# Antibody Fv recognition of a Bacillaceae hydrolase

The target was a hydrolase from Bacillaceae: MSLFDECGGKTPKHTEDHCNSCICNQFRRLTAGRIVDIIFSGVEYGNLVFMCFDSKTCCATFGDETGTFIADCNKVEAIRLVNG

The starting Fv, numbered sequentially along each chain, was: VH: DVQLQESGPSLVKPSQTLSLTCSVTGDSISSGFWSWIRKFPGNRLEYMGYVFFNGNAFYNPSLKSRISITRDTSKNQYYLDLNSVTTEDTATYYCANMWGIYWGQGTLVTVSA VL: DIVLTQSPATLSVTPGNSVSLSCRASQSIRNKLHWYQQKSHESPRLLIKAASTRASGIPSRFSGSGSGTDFTLSINSVETEDFGMYFCQQDAQYLWTFGGGTKLEIK

Computed backbone of the complex, before any changes:
């Protein structure tokens, strides 16, 4: 499965939703291709290109200059939207 | 080893559409992030926009009404279309990855009657 | 848009001497400032990313410093291959913008 296909690859359906943080909800609304900075474990990770969010696993997937960066949305402490 | 190469016309008349192609080798364009940048006479660089894995593109607001960046993953190419050009669009056009690590050689496009 | 102002516009130096090039941003861009070199008839080459991190393959005589609005590219012991244009670029806020450049030339 390509990293650039649909994240998770499923149709929306009722699930036990444990991705409830405000950050998780922001990732649900974020357009693929938007650029963000995130804070994870007190560390800022900058210039990540948002790729997709999988609500089944709570994984947000980003691209950066070295490849793919995946974070648990429940563990992300903050996001900065890099407006264009 | 990633390589980018611009191709297209070197002369375009005012009011026409400037169309350029970037051919990418050594990486799949569906796995990367690809941009267009231009350099005007006098060494001013301008970021034009980028295209993302699902075909979404993000543009310089000053160009938004005239610019289109698209891709063809089967050819491993991405494209710039700039409509309604004027002599002020005369520049060297570069394709590059989003992070500025890989650049094409650049192609000079002159807009002249 | 975030405006980047580079100074001086031209800097003449004898090889072996050290130089500093300035880039000032119109608002804080934290460390989201990058430096490029462009020699005649070549494409831009990334030198420094995130204000201070040398890109792969860049000689140690190049270094970057600064944060916020004031940034400096330093070249210790300039070599003849270093002459050309130097541009700063920010990616703190889309649209990404470039400075007007500094031409480094032989004295």
């Amino acid at each position: 499965m390509s990293l650039f296909d649909e994240c998770g690859g499923k149709t929306p359906k009722h699930t036990e939703d444990h991705c409830n943080s405000c950050i998780c909800n922001q990732f649900r609304r974020l357009t693929a291709g938007r650029i963000v900075d995130i804070i994870f474990s007190g560390v800022e990770y900058g210039n990540l290109v948002f790729m997709c969010f999988d609500s089944k696993t709570c994984c947000a997937t980003f691209g950066d200059e070295t490849g793919t960066f995946i974070a648990d949305c429940n563990k992300v402490e903050a996001i900065r939207l890099v407006n264009g | 080893d990633v390589q980018l190469q611009e191709s297209g016309p070197s002369l375009v008349k005012p009011s026409q559409t400037l169309s350029l192609t970037c051919s990418v080798t050594g990486d799949s364009i569906s796995s990367g992030f690809w941009s267009w940048i231009r350099k005007f006479p006098g060494n001013r660089l301008e970021y034009m926009g980028y295209v993302f894995f699902n075909g979404n593109a993000f543009y310089n607001p000053s160009l938004k009404s005239r610019i289109s960046i698209t891709r063809d993953t089967s050819k491993n190419q991405y494209y710039l279309d700039l409509n309604s050009v004027t002599t002020e669009d005369t520049a060297t056009y570069y394709c590059a990855n989003m992070w500025g690590i890989y650049w094409g050689q650049g192609t000079l496009v002159t807009v002249s009657a | 848009d975030i405006v980047l102002t580079q100074s001086p516009a031209t800097l003449s130096v004898t090889p072996g001497n050290s130089v500093s090039l300035s880039c000032r941003a119109s608002q804080s861009i934290r460390n989201k400032l990058h430096w490029y070199q462009q020699k005649s008839h070549e494409s831009p080459r990334l030198l420094i990313k995130a204000a201070s991190t040398r890109a792969s393959g860049i000689p140690s005589r190049f270094s970057g410093s600064g944060s916020g609005t004031d940034f400096t590219l330093s070249i210790n012991s300039v070599e003849t291959e270093d002459f050309g244009m130097y541009f700063c670029q920010q990616d703190a806020q889309y649209l990404w913008t470039f400075g007007g450049g500094t031409k480094l030339e032989i004295k």

All structures and binding outcomes were predicted from modelled complexes, not measured.

## 1. Light-chain R30E/Q93S

Light-chain R30 formed a salt bridge with target D37 and lay against the like-charged target R80, while light-chain Q93 grazed target V82. By prediction, this variant may well have bound less tightly than the starting design, which remained the lead. No reliable pose emerged, but repulsion between the glutamate and target D37 was a plausible cause.

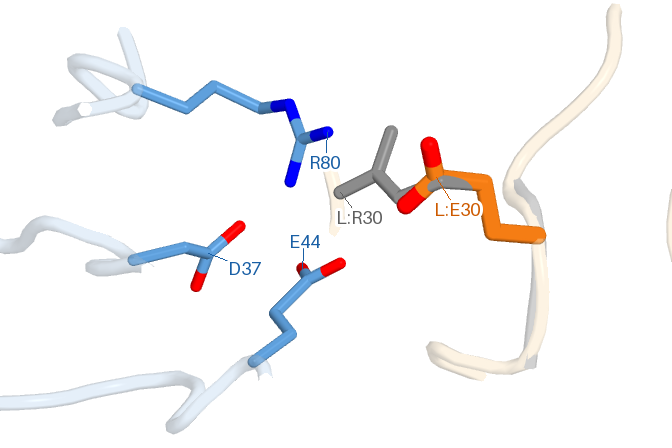
Light-chain R30E is overlaid on the earlier pose, with the old side chain gray, the new one orange and target D37, E44 and R80 blue. In every panel, a dashed line is a polar contact in that particular model; the text follows the consensus of the predictions, so the two can differ.

## 2. Light-chain Q93G/L95R

Light-chain Q93 only brushed target V82, and light-chain L95 had no steady partner. Benchmarked against the current lead, the variant ranked about equally for predicted binding and was set aside. Both replacements stayed peripheral, which probably explained the tolerance, although heavy-chain F53 lost contact with target F4.

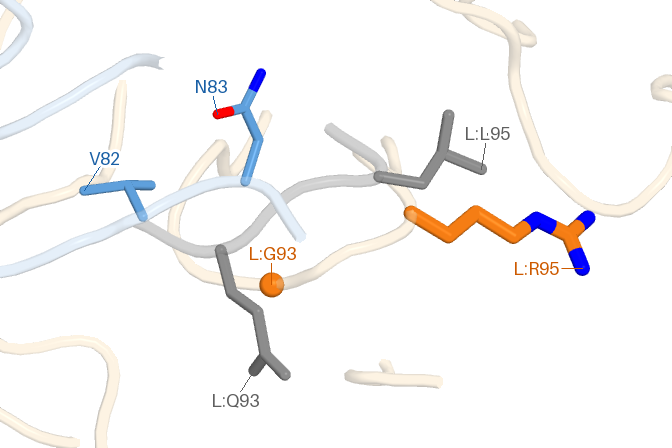
Light-chain Q93G/L95R is shown with target V82 and N83.

## 3. Heavy-chain F33Q/light-chain K32T

Heavy-chain F33 rested on target V49 and G63. Light-chain K32 paired with target D37 and hydrogen-bonded to target N47. Under these substitutions, interaction was predicted to be disfavoured, and the lead stood. The complex could not be modelled with confidence, though losing the lysine's charge pairing may have contributed.

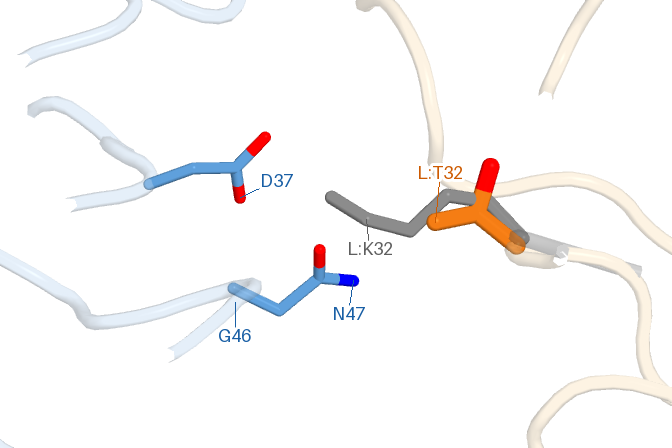
Light-chain K32T is overlaid on the earlier pose beside target D37, G46 and N47.

## 4. Heavy-chain S30Y/light-chain D91I

Heavy-chain S30 scarcely reached target F4, and light-chain D91 hydrogen-bonded to target N47. Carrying both substitutions, the Fv was predicted to be a stronger binder and became the current lead.

The tyrosine lay along target M1, S2 and L3, hydrogen-bonding to the backbone of the first two. The isoleucine bonded to target N47 through its own backbone, while light-chain K32 stopped packing there and gained a salt bridge to target E44. Added surface or the removal of a carboxylate near an acidic patch could each have helped.

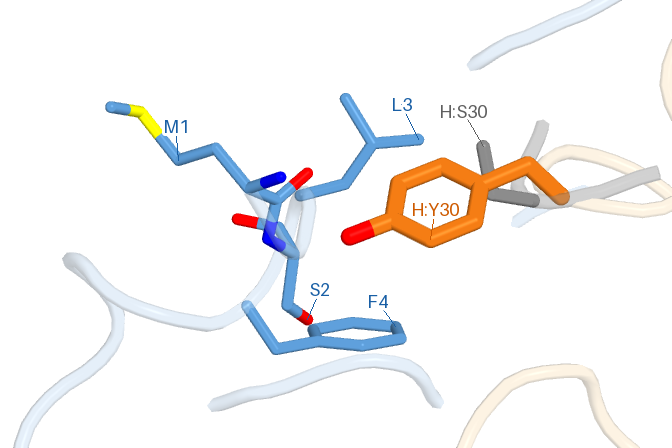
Heavy-chain S30Y is shown with target M1, S2, L3 and F4.

## 5. Heavy-chain M98L/light-chain W96F

Both original residues touched target I35, and the methionine also reached target V49. Against the current lead, the variant ranked higher for predicted binding and replaced it. The leucine kept only target I35, whereas the phenylalanine spanned target I35 and V82. The smaller ring may have fitted this aliphatic patch better, but neither substitution was tested alone.

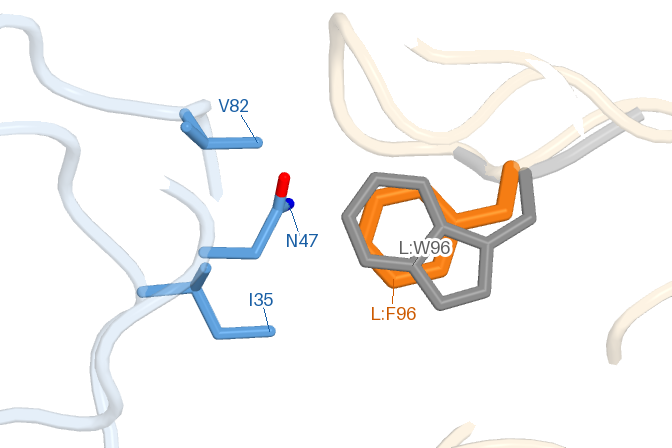
Light-chain W96F is shown with target I35, N47 and V82.

## 6. Heavy-chain Y30S/F58Y

In the current lead, heavy-chain Y30 rested on target F4, and heavy-chain F58 on target G33 and R34. With these substitutions, modelled interaction was strongly disfavoured, and the variant was dropped. Without a dependable pose, the cost of removing one ring could not be separated from that of adding a hydroxyl to the other.

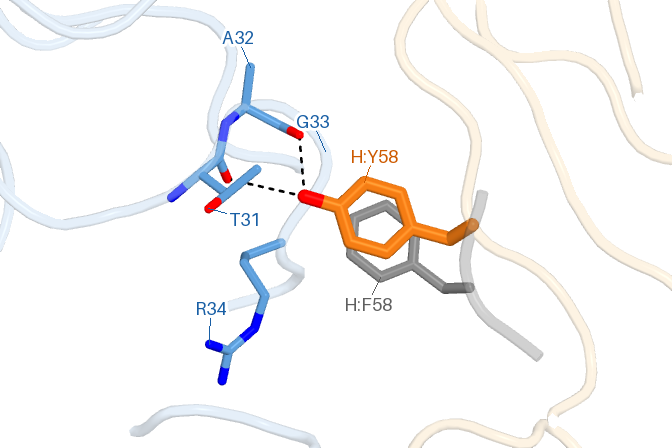
Heavy-chain F58Y is shown with target T31, A32, G33 and R34.

## 7. Heavy-chain N54D/light-chain I91L

Heavy-chain N54 grazed target A32, and the backbone of light-chain I91 hydrogen-bonded to target N47. Carrying this pair, the Fv was expected to bind much like the current lead, which was retained. Both contacts persisted, presumably because one was marginal and the other used a backbone that either isomer could supply.

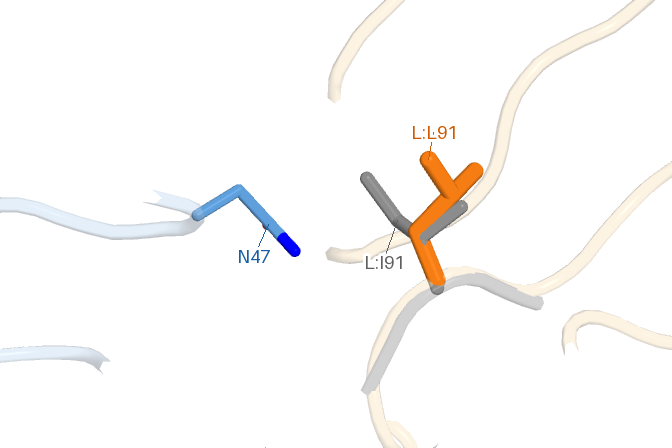
Light-chain I91L is shown with target N47.

## 8. Light-chain R30G/F96S

Light-chain R30 formed salt bridges with target D37 and E44, while light-chain F96 covered target I35 and V82. As modelled, the variant may well have bound far less tightly than the current lead, and it was discarded. Its placement was uncertain. Glycine offered no charge and serine little hydrophobic surface, so either loss could have mattered.

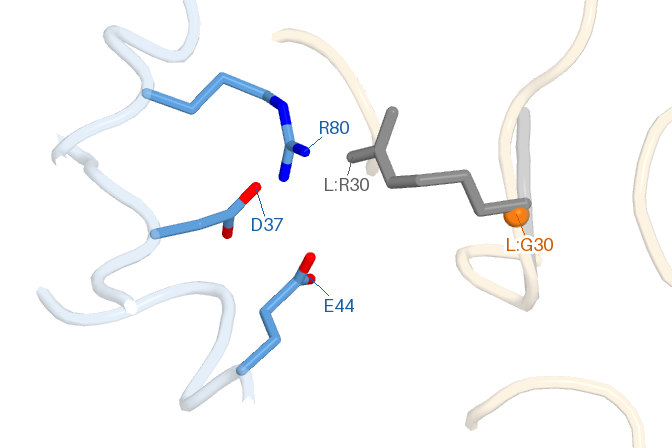
Light-chain R30G is overlaid on the earlier pose beside target D37, E44 and R80.

## 9. Heavy-chain F52M/F58L

Heavy-chain F52 lay across target A32, G33, V49 and M51, and heavy-chain F58 across target G33 and R34. Compared with the current lead, the variant ranked far lower for predicted binding and was not kept.

Methionine retained only target A32 and G33, and leucine hardly reached target G33. Neighbouring contacts with target I35 and the target A32 backbone also disappeared. Flat rings apparently covered this glycine-centred surface better than aliphatic chains did.

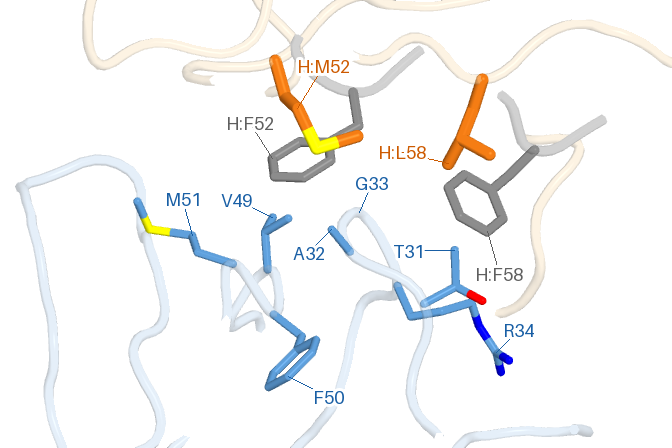
Heavy-chain F52M/F58L is shown with target T31 to R34 and V49 to M51.

## 10. Heavy-chain F33A/W34Y

Heavy-chain F33 contacted target V49 and G63, whereas heavy-chain W34 made no lasting target contact. Under this variant, interaction was predicted to be favoured, and it became the current lead.

Alanine merely brushed target V49, the new tyrosine found no steady partner, and heavy-chain Y30 left target F4. However, heavy-chain W99 gained packing against target G63 and a hydrogen bond to the target N47 backbone. Reducing nearby bulk may have let this tryptophan settle more closely.

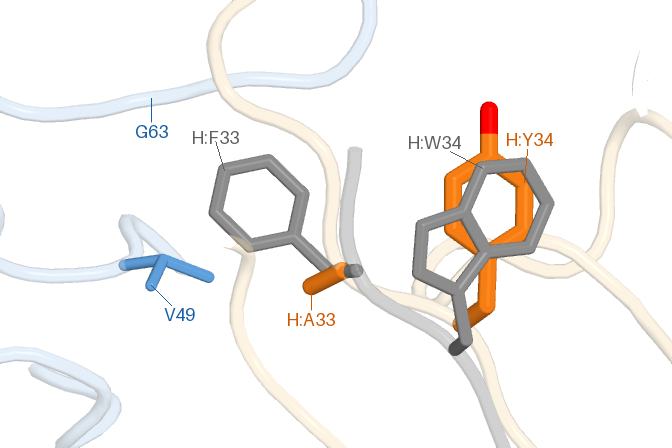
Heavy-chain F33A/W34Y is shown with target V49 and G63.

## 11. Light-chain R30K/F96I

Light-chain R30 paired with target D37, and light-chain F96 touched target I35 and V82. Bearing these substitutions, the Fv was predicted to be a much weaker binder, so the lead stood. Lysine lost the salt bridge yet stayed near the positive target R80, isoleucine made no steady contact, and light-chain I91 lost its bond to target N47. Uncompensated repulsion and lost ring packing were both plausible causes.

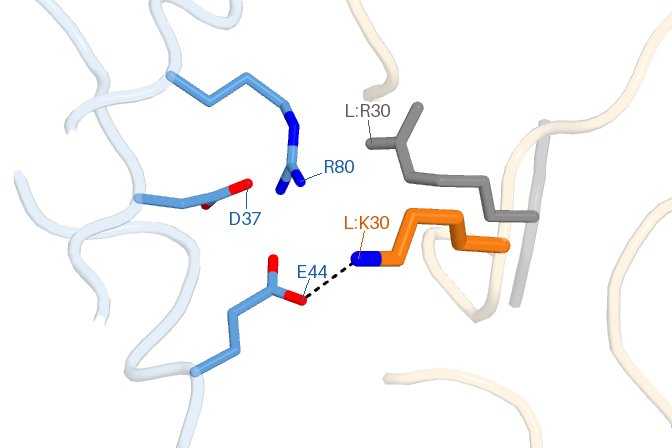
Light-chain R30K is shown with target D37, E44 and R80.

## 12. Heavy-chain Y50N/I101S

Heavy-chain Y50 hydrogen-bonded to target N83 and the target G33 backbone while leaning on target I35. Heavy-chain I101 lay against target E65. On the prediction, this variant may well have bound far less tightly than the current lead, and it was rejected.

Asparagine disengaged and serine only skimmed target E65. The pose shifted, drawing heavy-chain F52 off target F4, A32 and G33. New backbone bonds from heavy-chain S31 and G32 to target E65 apparently could not replace the anchoring by the larger side chains.

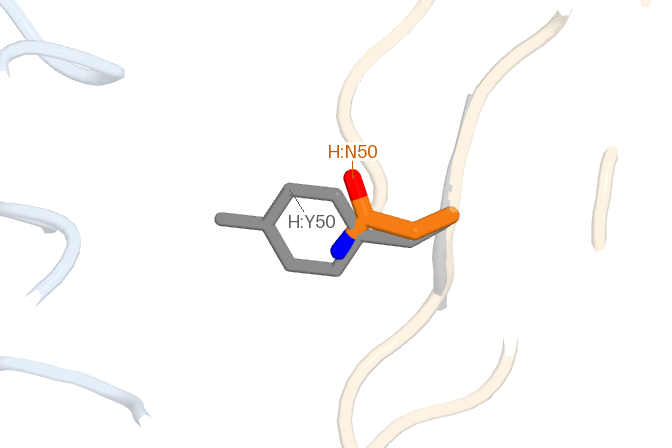
Heavy-chain Y50N is shown with the earlier binder overlaid on the new pose.

## 13. Heavy-chain W99L/light-chain I91H

Both original residues hydrogen-bonded to target N47, and the tryptophan also covered target V49, G63, D64 and E65. With this pair, computed interaction was strongly disfavoured, leaving the lead unchanged. No trustworthy pose was found. Leucine lacked the indole's breadth and hydrogen-bond donor, a likely cost, though histidine may also have fitted poorly.

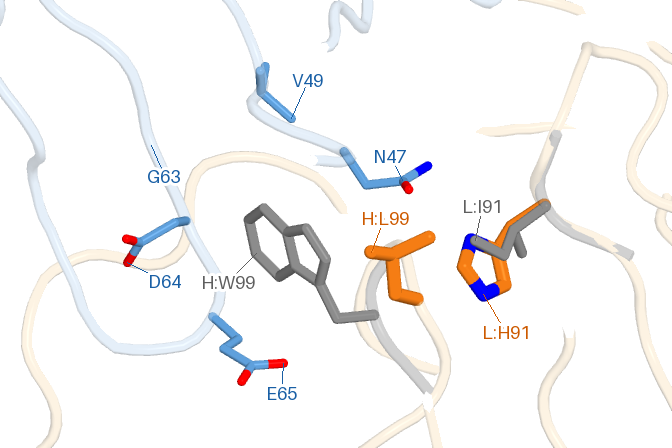
Heavy-chain W99L/light-chain I91H is overlaid on the earlier pose beside target N47, V49, G63, D64 and E65.

## 14. Heavy-chain L98V/light-chain R30N

Heavy-chain L98 touched target I35, and light-chain R30 bridged to target D37 beside target R80. Carrying both substitutions, the Fv was predicted to bind about as well as the current lead, which was kept.

Valine just reached target V49, and asparagine target R80. The salt bridge thus seemed dispensable, perhaps because a neutral residue also relieved repulsion from target R80. This pointed to the loss of light-chain F96 as the likelier problem in variants 8 and 11.

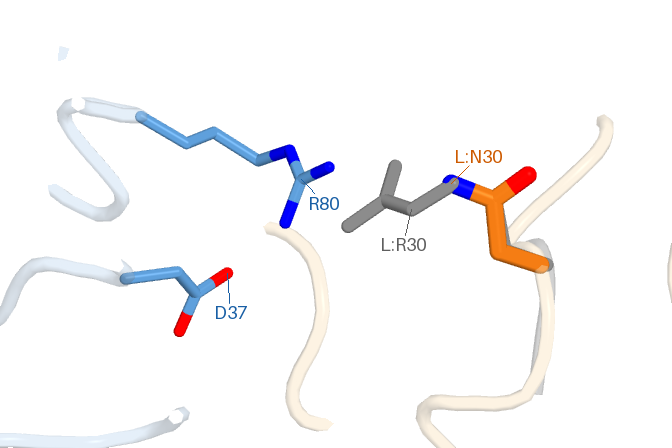
Light-chain R30N is shown with target D37 and R80.

## 15. Heavy-chain A33F/F58Y

Heavy-chain A33 grazed target V49, and heavy-chain F58 rested on target G33 and R34. Set against the current lead, the variant ranked lower for predicted binding and was dropped. The restored ring contacted target V49, M51 and G63, and the tyrosine added a bond to the target A32 backbone, while heavy-chain N54 left target F4. These contacts, mostly gains, did not explain the decline.

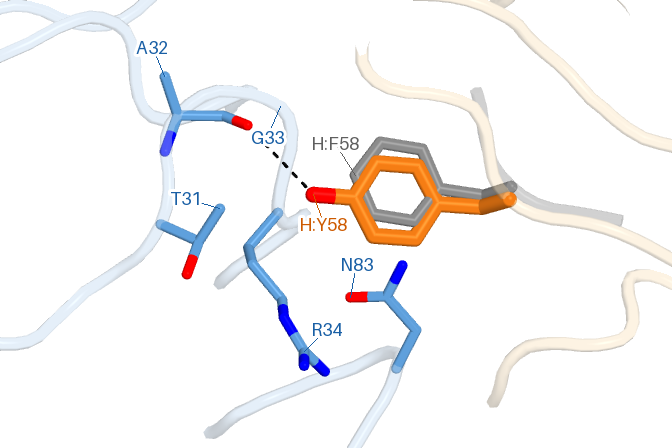
Heavy-chain F58Y is shown with target T31 to R34 and N83.

## 16. Heavy-chain Y50V/F53W

Heavy-chain Y50 engaged target G33, I35 and N83, whereas heavy-chain F53 no longer had a steady partner. Under these substitutions, interaction was predicted to be heavily disfavoured, and the lead stood. The pose was unresolved. As in variant 12, losing the tyrosine's ring and hydroxyl was a likely cause, although the bulkier tryptophan could have contributed.

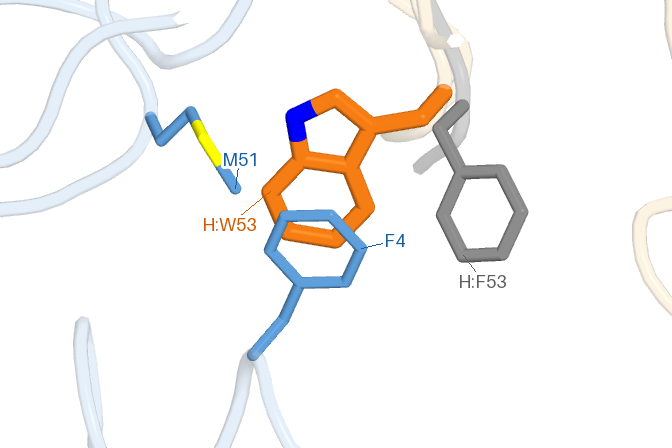
Heavy-chain F53W is overlaid on the earlier pose beside target F4 and M51.

## 17. Heavy-chain L98I/W99F

Heavy-chain L98 contacted target I35, while heavy-chain W99 bonded to the target N47 backbone and covered target V49 and G63 to E65. Carrying this pair, the Fv was expected to be a far weaker binder and was not adopted.

Isoleucine kept target I35, and phenylalanine preserved much of the packing but not the hydrogen bond, suggesting that the indole NH mattered. Heavy-chain contacts with target F4 and N83 also vanished, although light-chain Y94 gained contacts with target N83 and G84.

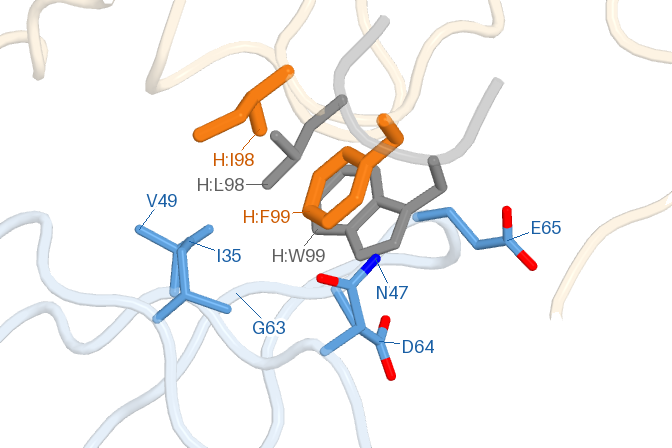
Heavy-chain L98I/W99F is shown with target I35, N47, V49 and G63 to E65.

## The resulting design and the target's preferences

Variant 10 was the best overall, combining heavy-chain S30Y/F33A/W34Y/M98L with light-chain D91I/W96F. It ranked far above the start for predicted binding, with an interface modelled at moderate confidence.

Its sequence was: VH: DVQLQESGPSLVKPSQTLSLTCSVTGDSIYSGAYSWIRKFPGNRLEYMGYVFFNGNAFYNPSLKSRISITRDTSKNQYYLDLNSVTTEDTATYYCANLWGIYWGQGTLVTVSA VL: DIVLTQSPATLSVTPGNSVSLSCRASQSIRNKLHWYQQKSHESPRLLIKAASTRASGIPSRFSGSGSGTDFTLSINSVETEDFGMYFCQQIAQYLFTFGGGTKLEIK

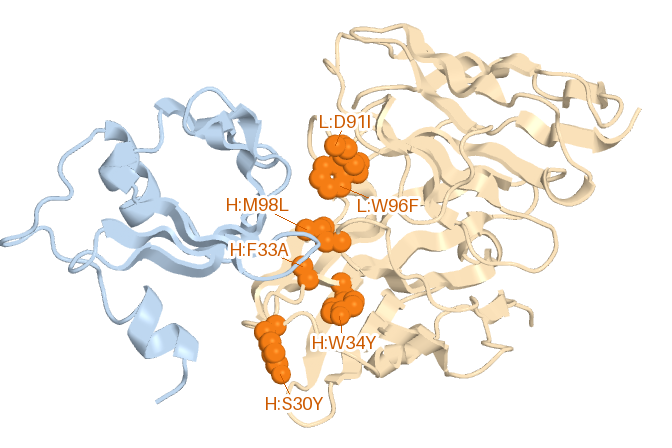
The final complex is shown with the target pale blue, the binder pale orange and side chains differing from the start as orange spheres.

Because substitutions came in pairs, preferences at single positions remained inferences. The predictions favoured an aromatic core: heavy-chain Y50 and W99 combining packing with hydrogen bonds to the target backbone, heavy-chain F52 and F58 covering the surface around target G33, and light-chain F96 on target I35 and V82.

Around this core, they favoured light-chain K32 facing target D37 and E44, isoleucine or leucine at light-chain 91, tyrosine at heavy-chain 30, and a small heavy-chain A33 together with Y34. Heavy-chain 98 accepted leucine or valine, and light-chain 30 arginine or asparagine. They weighed against replacing the core rings with smaller side chains, adding a hydroxyl to heavy-chain F58, and placing an acid near target D37.